Editing a minibinder against an acyl-CoA dehydrogenase family protein

A tryptophan on a target helix was the landmark of this site, at one end of a mostly helical surface on an acyl-CoA dehydrogenase family protein from Actinomycetes. The binder had 64 residues and faced it with two helices. Every structure here was predicted, and every verdict on binding was computed from those structures rather than measured.

Target sequence: TLRRAHVALAAVQLGVTRGALAHATSYLSERRQFGRPLGTFQAVAHQLADCHIDIEAAGVTLWQAATRLDDADGADADPADHDPADLDRTALVAKWWATDAGQRVVHRVQHVHGGIGVDLDYPVHRHYLWGKEIAGTLGGPGADLDRLGAVLAATEVTAS

Starting binder: SDSAERNRRFRRRKEAELEEFAQLILNFARRTGDPEAVEEAEEIVEDMVRRVDKILDAVEEANQ

This is the structural model for those sequences.
């Protein structure tokens, strides 16, 4: 179903995004002597924190979408407890967050590498290209917002 | 299993991951040998922890 496709894409995007951050932090951990420019280190710490926050937000919305789908698909699920519009909305939110956060995190990871004097040839470029391909599948963040708008409009009509 | 237990386990895992990442940032700052870098990292980590906790609180509220 489209809901399951959105959740699956969100999960793949989040995995790629986590991998990009892990590569950056692993590289920093392996350096015995970290760079000395004062502003560069402050910027690195700030970027890492912002990456973690974005990943957590995407992960939480993914967890919500996945658990709600699992609950709705359970053998004893009560249809009255699982509004289809809510399931659609939750899946789209997860896809939107994963796509939007993924693009921001990969971009920040590149700046972290540049800010500490690391060549952009380090493996993070592969995650950047992969993240862009995933974000374009089933439409980008703009298409996701359009779909969310349609779901919300349908919900307002039925809730009247 | 119980939705409340699932939610509690999820929260505990996320809190452990948050603490681990906070220590990673602080350890990077300590390696600079610069007390100002450590102080700045502590402020950044405190803000990060507060913002992630709000995200986790919002999820728990939505699941009620």

That tryptophan was W63. The binder's first helix ran from there past target E56 and L48 to F41, while its second lay along target A45 to V60. Each round edited the running best, initially the starting binder.

We began with D34F, which was expected to decrease binding sharply. Binder D34, in the loop between the helices, had only grazed target L38. With phenylalanine, no reliable binding arrangement emerged, so contacts could not explain the loss. Perhaps the loop accommodated a bulky hydrophobic group poorly.

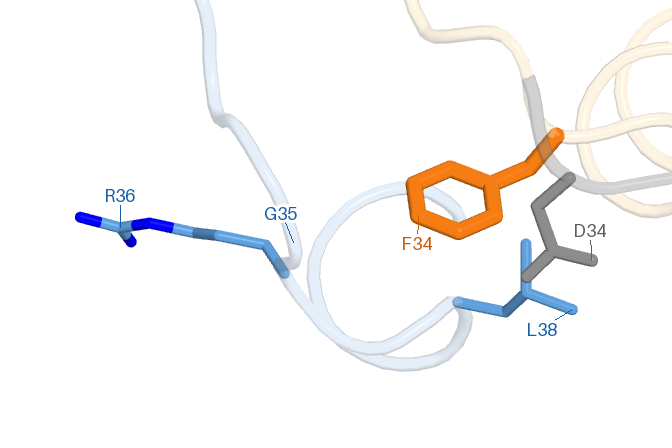
Binder edit D34F near target G35, R36 and L38, with the old side chain gray, the new one orange and target residues blue. Here and below, any dashes link polar atoms that lie close in one sampled model; only those that persist from model to model count as bonds in the text.

In round two, D34S was predicted to leave binding about unchanged. Serine made no consistent target contact, and binder I25 lost its packing on target L48. The loop apparently did not need the negative charge when the replacement was small and polar. We kept aspartate.

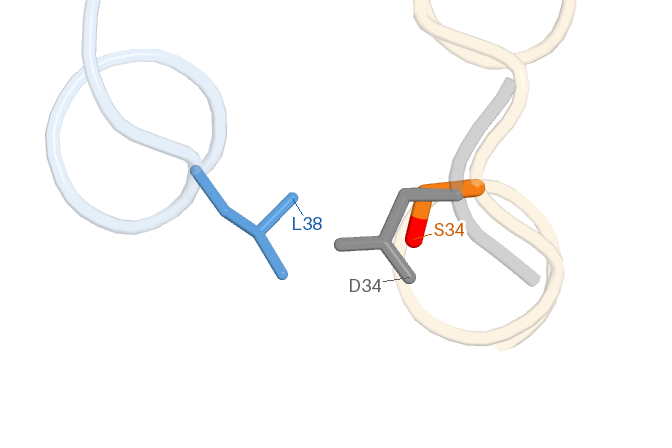
Binder edit D34S beside target L38.

Round three, F21Y, came out as affinity-lowering in the prediction. Binder F21, on the first helix, had nestled among target L21, T25, L48 and H52. Tyrosine added a hydrogen bond to the L48 backbone but lost T25, and binder R31 lost its bond to the target L28 backbone. The hydroxyl probably cost more in this largely nonpolar spot than its bond repaid.

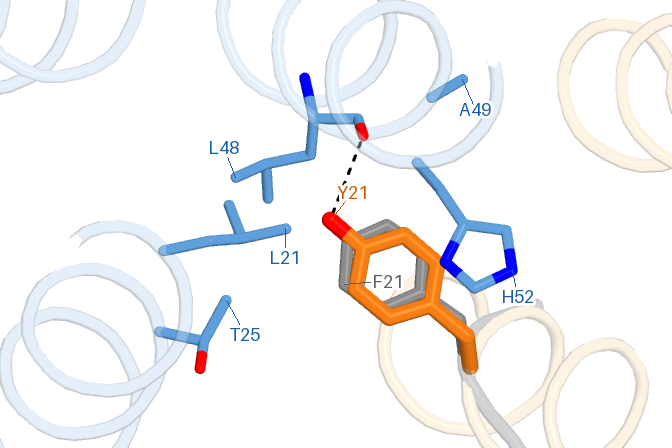
Binder edit F21Y among target L21, T25, L48, A49 and H52.

In round four, the model said S3K/F10W strengthened the interface. Near the start of the first helix, serine had made no lasting contact, whereas lysine reached target D71 and formed a salt bridge. Tryptophan kept phenylalanine's partners, target V60 and W63, while offering a broader ring. Binder A37 lost contact with target F41. Either edit could have supplied the gain, and both went into the running best.

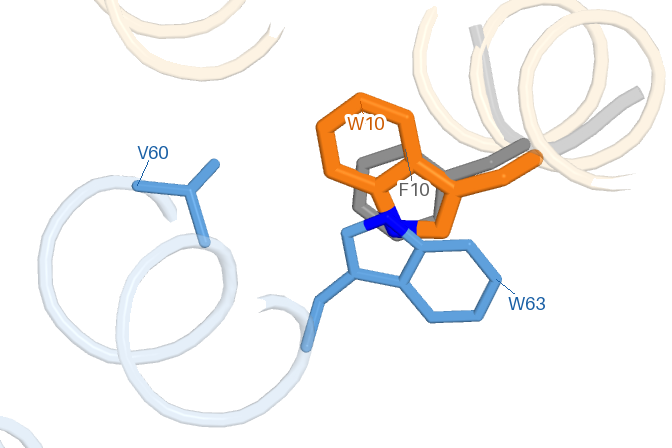
Binder edit F10W against target V60 and W63.

Round five's R6F/I44N, set against that running best, was predicted to be a much weaker binder. Binder R6 had lain against target W63 and T67 and paired with D71; phenylalanine merely brushed W63. On the second helix, I44 had covered target A45 and H46, and asparagine retained only H46. Binder K3 also lost D71, and W10 lost W63. Charge pairing and nonpolar packing went together, so neither edit could be blamed alone.

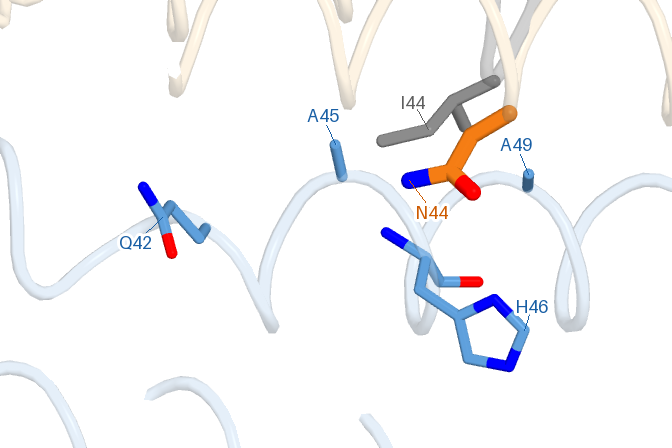
Binder edit I44N near target Q42, A45, H46 and A49.

The computed outcome of round six, A29Q, was a loss of binding. Binder A29, late in the first helix, had lightly touched target F41. Glutamine hydrogen-bonded to the backbone of target G39 and T40, but its neighbours rearranged: binder T32 traded F41 for T40, F28 left target T25, and R31 lost a backbone bond. The longer side chain seemed to gain its bonds by disturbing a better fit.

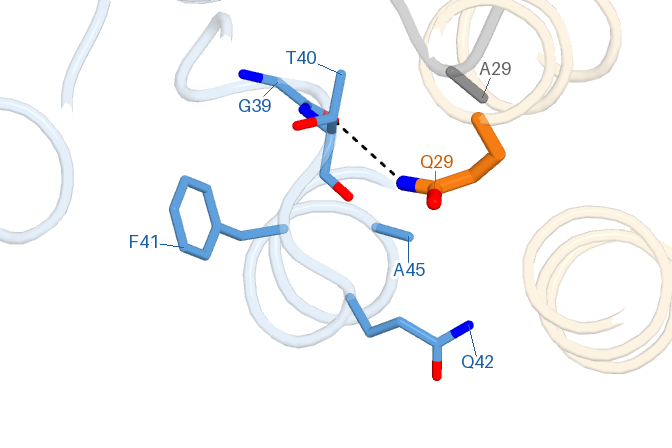
Binder edit A29Q near target G39, T40, F41, Q42 and A45.

With I25V/R31A in round seven, binding was expected to decrease. On the first helix, I25 had sat against target A45, L48 and A49, while valine only skimmed F41 and A45. Binder R31 had hydrogen-bonded to the backbone of target L28, S29 and R31, and alanine kept none of this. Both shorter side chains plausibly lacked reach, and new contacts from binder A37 and A41 to target F41 did not compensate.

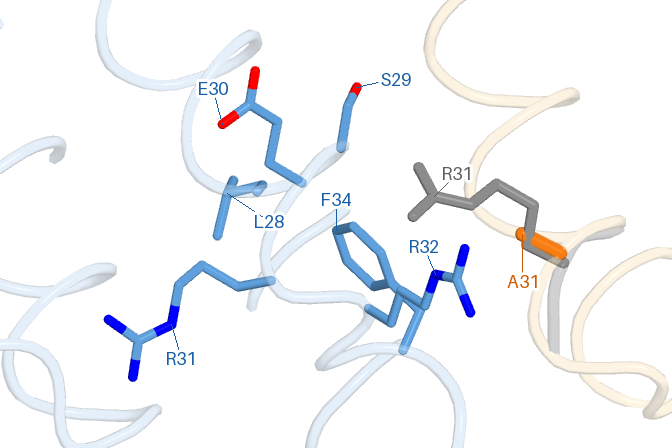
Binder edit R31A near target L28, S29, E30, R31, R32 and F34.

In round eight, I55V/L56N was predicted to weaken binding greatly. On the second helix, I55 had touched target A57 and V60, and valine reached only A57. Binder L56 had been marginal against target V60, and asparagine stayed marginal. Such small contact changes hardly explained so large a loss; replacing leucine with a polar residue may also have unsettled the binder's own core.

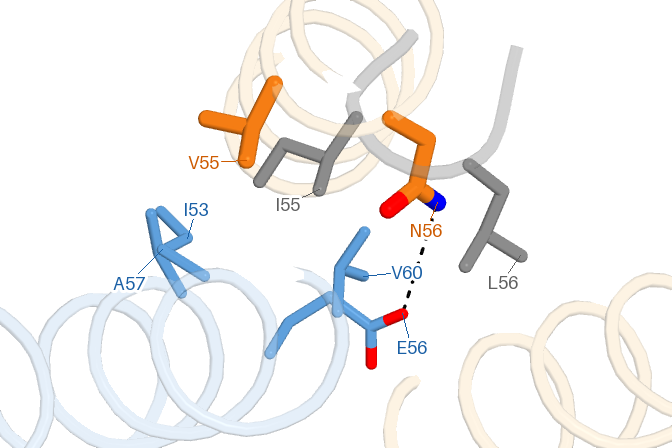
Binder edits I55V and L56N near target I53, E56, A57 and V60.

Round nine, E36R/A37L, was modelled as strongly affinity-lowering. Neither position, early in the second helix, had held a consistent target contact in the running best. Arginine still made none, but the binder docked differently, with leucine against target R68, far from its old neighbourhood. Why these edits displaced it was unclear from the contacts.

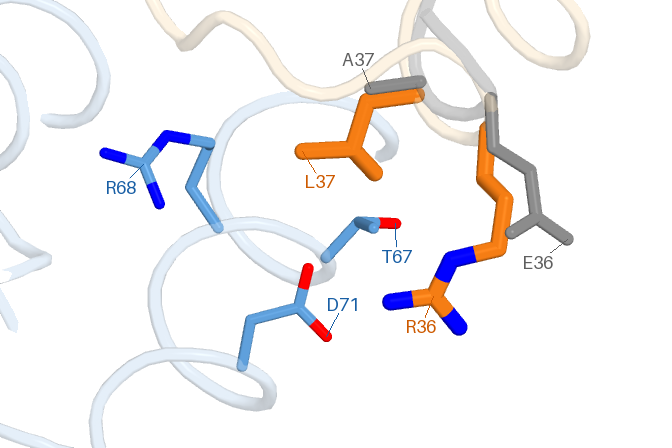
Binder edits E36R and A37L near target T67, R68 and D71, with the old binder laid onto the new pose.

In round ten, the model said I55L strengthened the interface. Isoleucine had rested on target A57 and V60, whereas leucine rested on E56 and A57. Binder F28 lost target T25. Leucine is the same size but branches farther from the backbone, which probably suited the helix or this shallow surface better. The edit joined S3K/F10W in the running best.

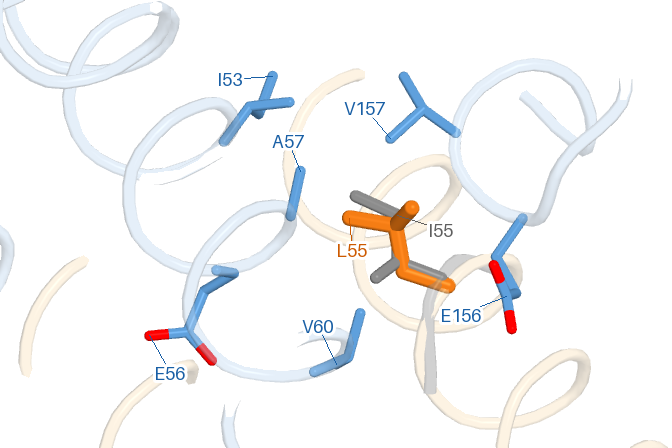
Binder edit I55L near target I53, E56, A57, V60, E156 and V157.

Round eleven's E40F/K54V was predicted to bind far more weakly than the running best. On the second helix, E40 had just reached target Q42, and K54 had no regular partner. Valine found none either, while phenylalanine landed on target W63 and T67 in a different docking arrangement. Swapping surface charges for hydrophobic groups may have encouraged a competing, poorer fit.

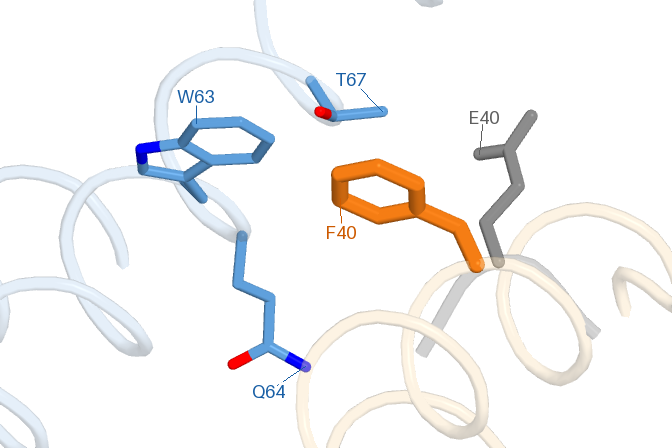
Binder edit E40F near target W63, Q64 and T67, with the old binder laid onto the new pose.

The computed outcome of round twelve, I25W/I44Y, was a large loss of binding. The two binder isoleucines had together covered target A45, H46, L48 and A49. With the aromatics, the binder could not be placed with confidence. Crowding against the target helix was a plausible cause, though there were no dependable contacts to confirm it.

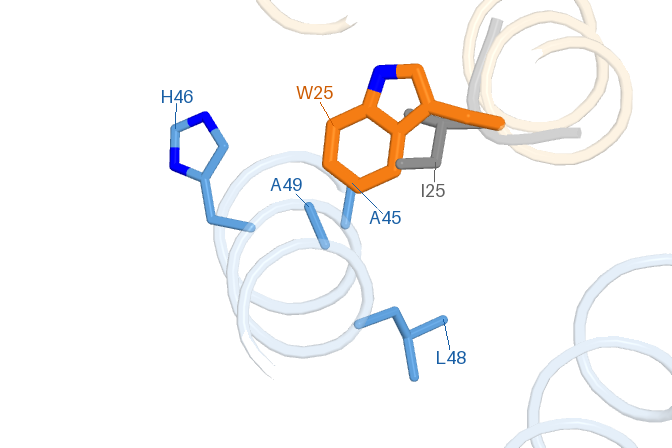
Binder edit I25W near target A45, H46, L48 and A49.

With W10I/M48V in round thirteen, binding was expected to decrease. Isoleucine at binder position 10 kept target W63 but lost V60. On the second helix, M48 had spanned target A49, H52 and I53, and valine lost H52. Nearby contacts shuffled too, with binder R6 leaving W63 and F21 leaving target L21 and T25. Both smaller, branched side chains likely covered their patches less well.

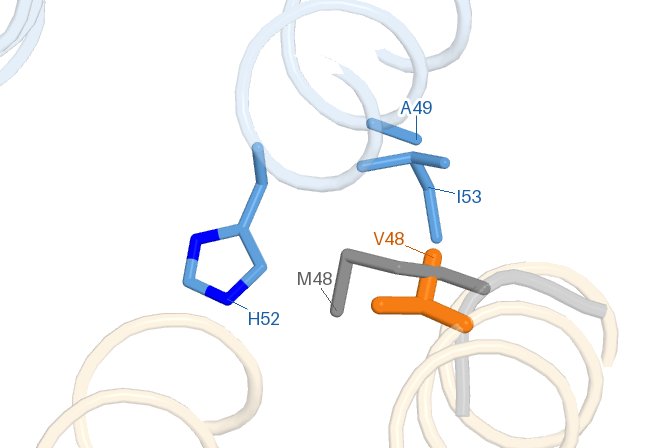
Binder edit M48V against target A49, H52 and I53.

In round fourteen, N63Q was predicted to leave binding essentially unchanged. Binder N63, at the end of the second helix, had hovered near target W63, Q64 and R68. Glutamine lay against Q64 and hydrogen-bonded to T67 and R68. Such exposed bonds compete with water, which may be why they added little. Asparagine stayed.

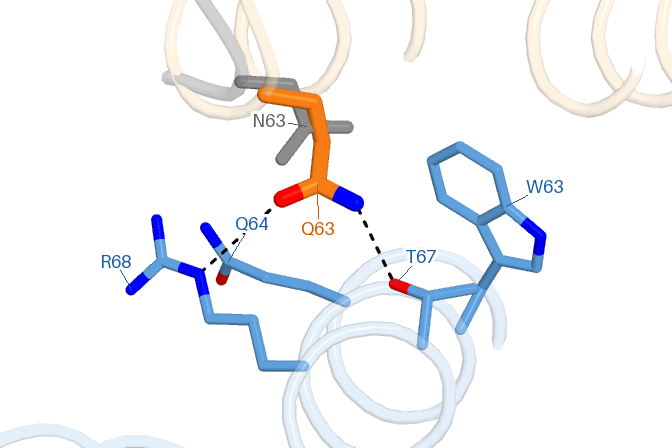
Binder edit N63Q near target W63, Q64, T67 and R68.

Round fifteen, R6N/A58N, was modelled as strongly affinity-lowering. Asparagine at binder position 6 scarcely reached target W63, losing arginine's contact with T67 and salt bridge to D71. Position 58, on the second helix, had no stable contact before or after. Losing arginine was the likelier cause, echoing round five, although neither round changed it alone.

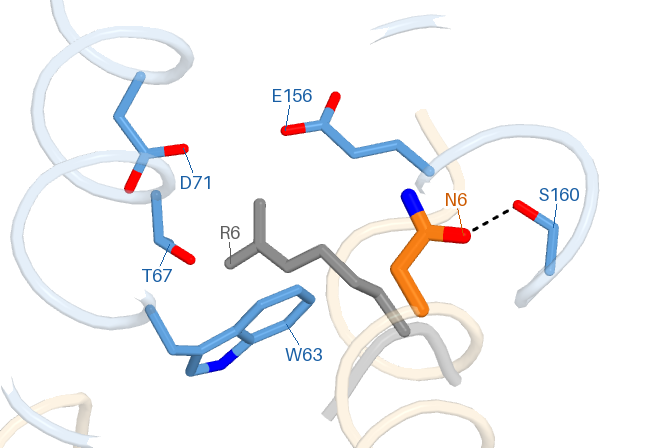
Binder edit R6N near target W63, T67, D71, E156 and S160.

In round sixteen, the model said K14A greatly weakened the interface. Binder K14, on the first helix, had formed a salt bridge with target E56 despite lying near the like-charged target R18. Alanine was left just grazing E56. The bridge seemed to outweigh that repulsion, and lysine may also have offset the proximity of binder E17 to target E56.

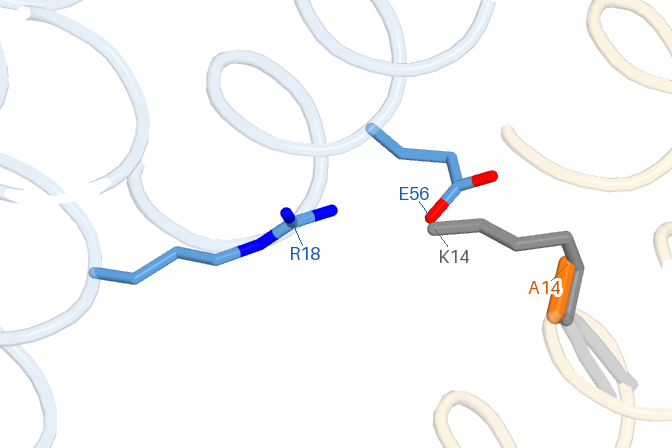
Binder edit K14A near target R18 and E56.

The best design overall carried S3K/F10W/I55L. It was predicted to bind better than the start, with a confidently modelled interface.

Final binder: SDKAERNRRWRRRKEAELEEFAQLILNFARRTGDPEAVEEAEEIVEDMVRRVDKLLDAVEEANQ

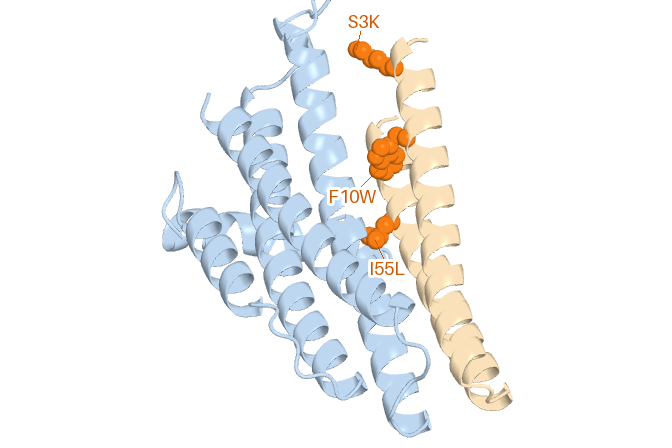
The whole final complex, with the target pale blue, the binder pale orange and side chains that differ from the start as orange spheres.

For this target, the predictions favored a nonpolar strip with positive charges toward one end. The clearest single-edit evidence supported lysine at binder position 14 facing target E56, phenylalanine over tyrosine at 21, alanine over glutamine at 29, and leucine over isoleucine at 55. Paired edits suggested a large aromatic at 10 against target V60 and W63, arginine at 6 and lysine at 3 near target D71, isoleucines at 25 and 44, methionine at 48, and arginine at 31 to reach the target backbone. Binder F28 lay against target F41 and L48 but was never varied.

The predictions disfavored phenylalanine in the binder's loop and, within paired edits, shrinking the packing residues, enlarging both isoleucines to aromatics, or making surface charges hydrophobic. Extra hydrogen bonds brought no predicted gain at positions 21, 29 or 63, so the advice was to preserve packing and the charge pairs first.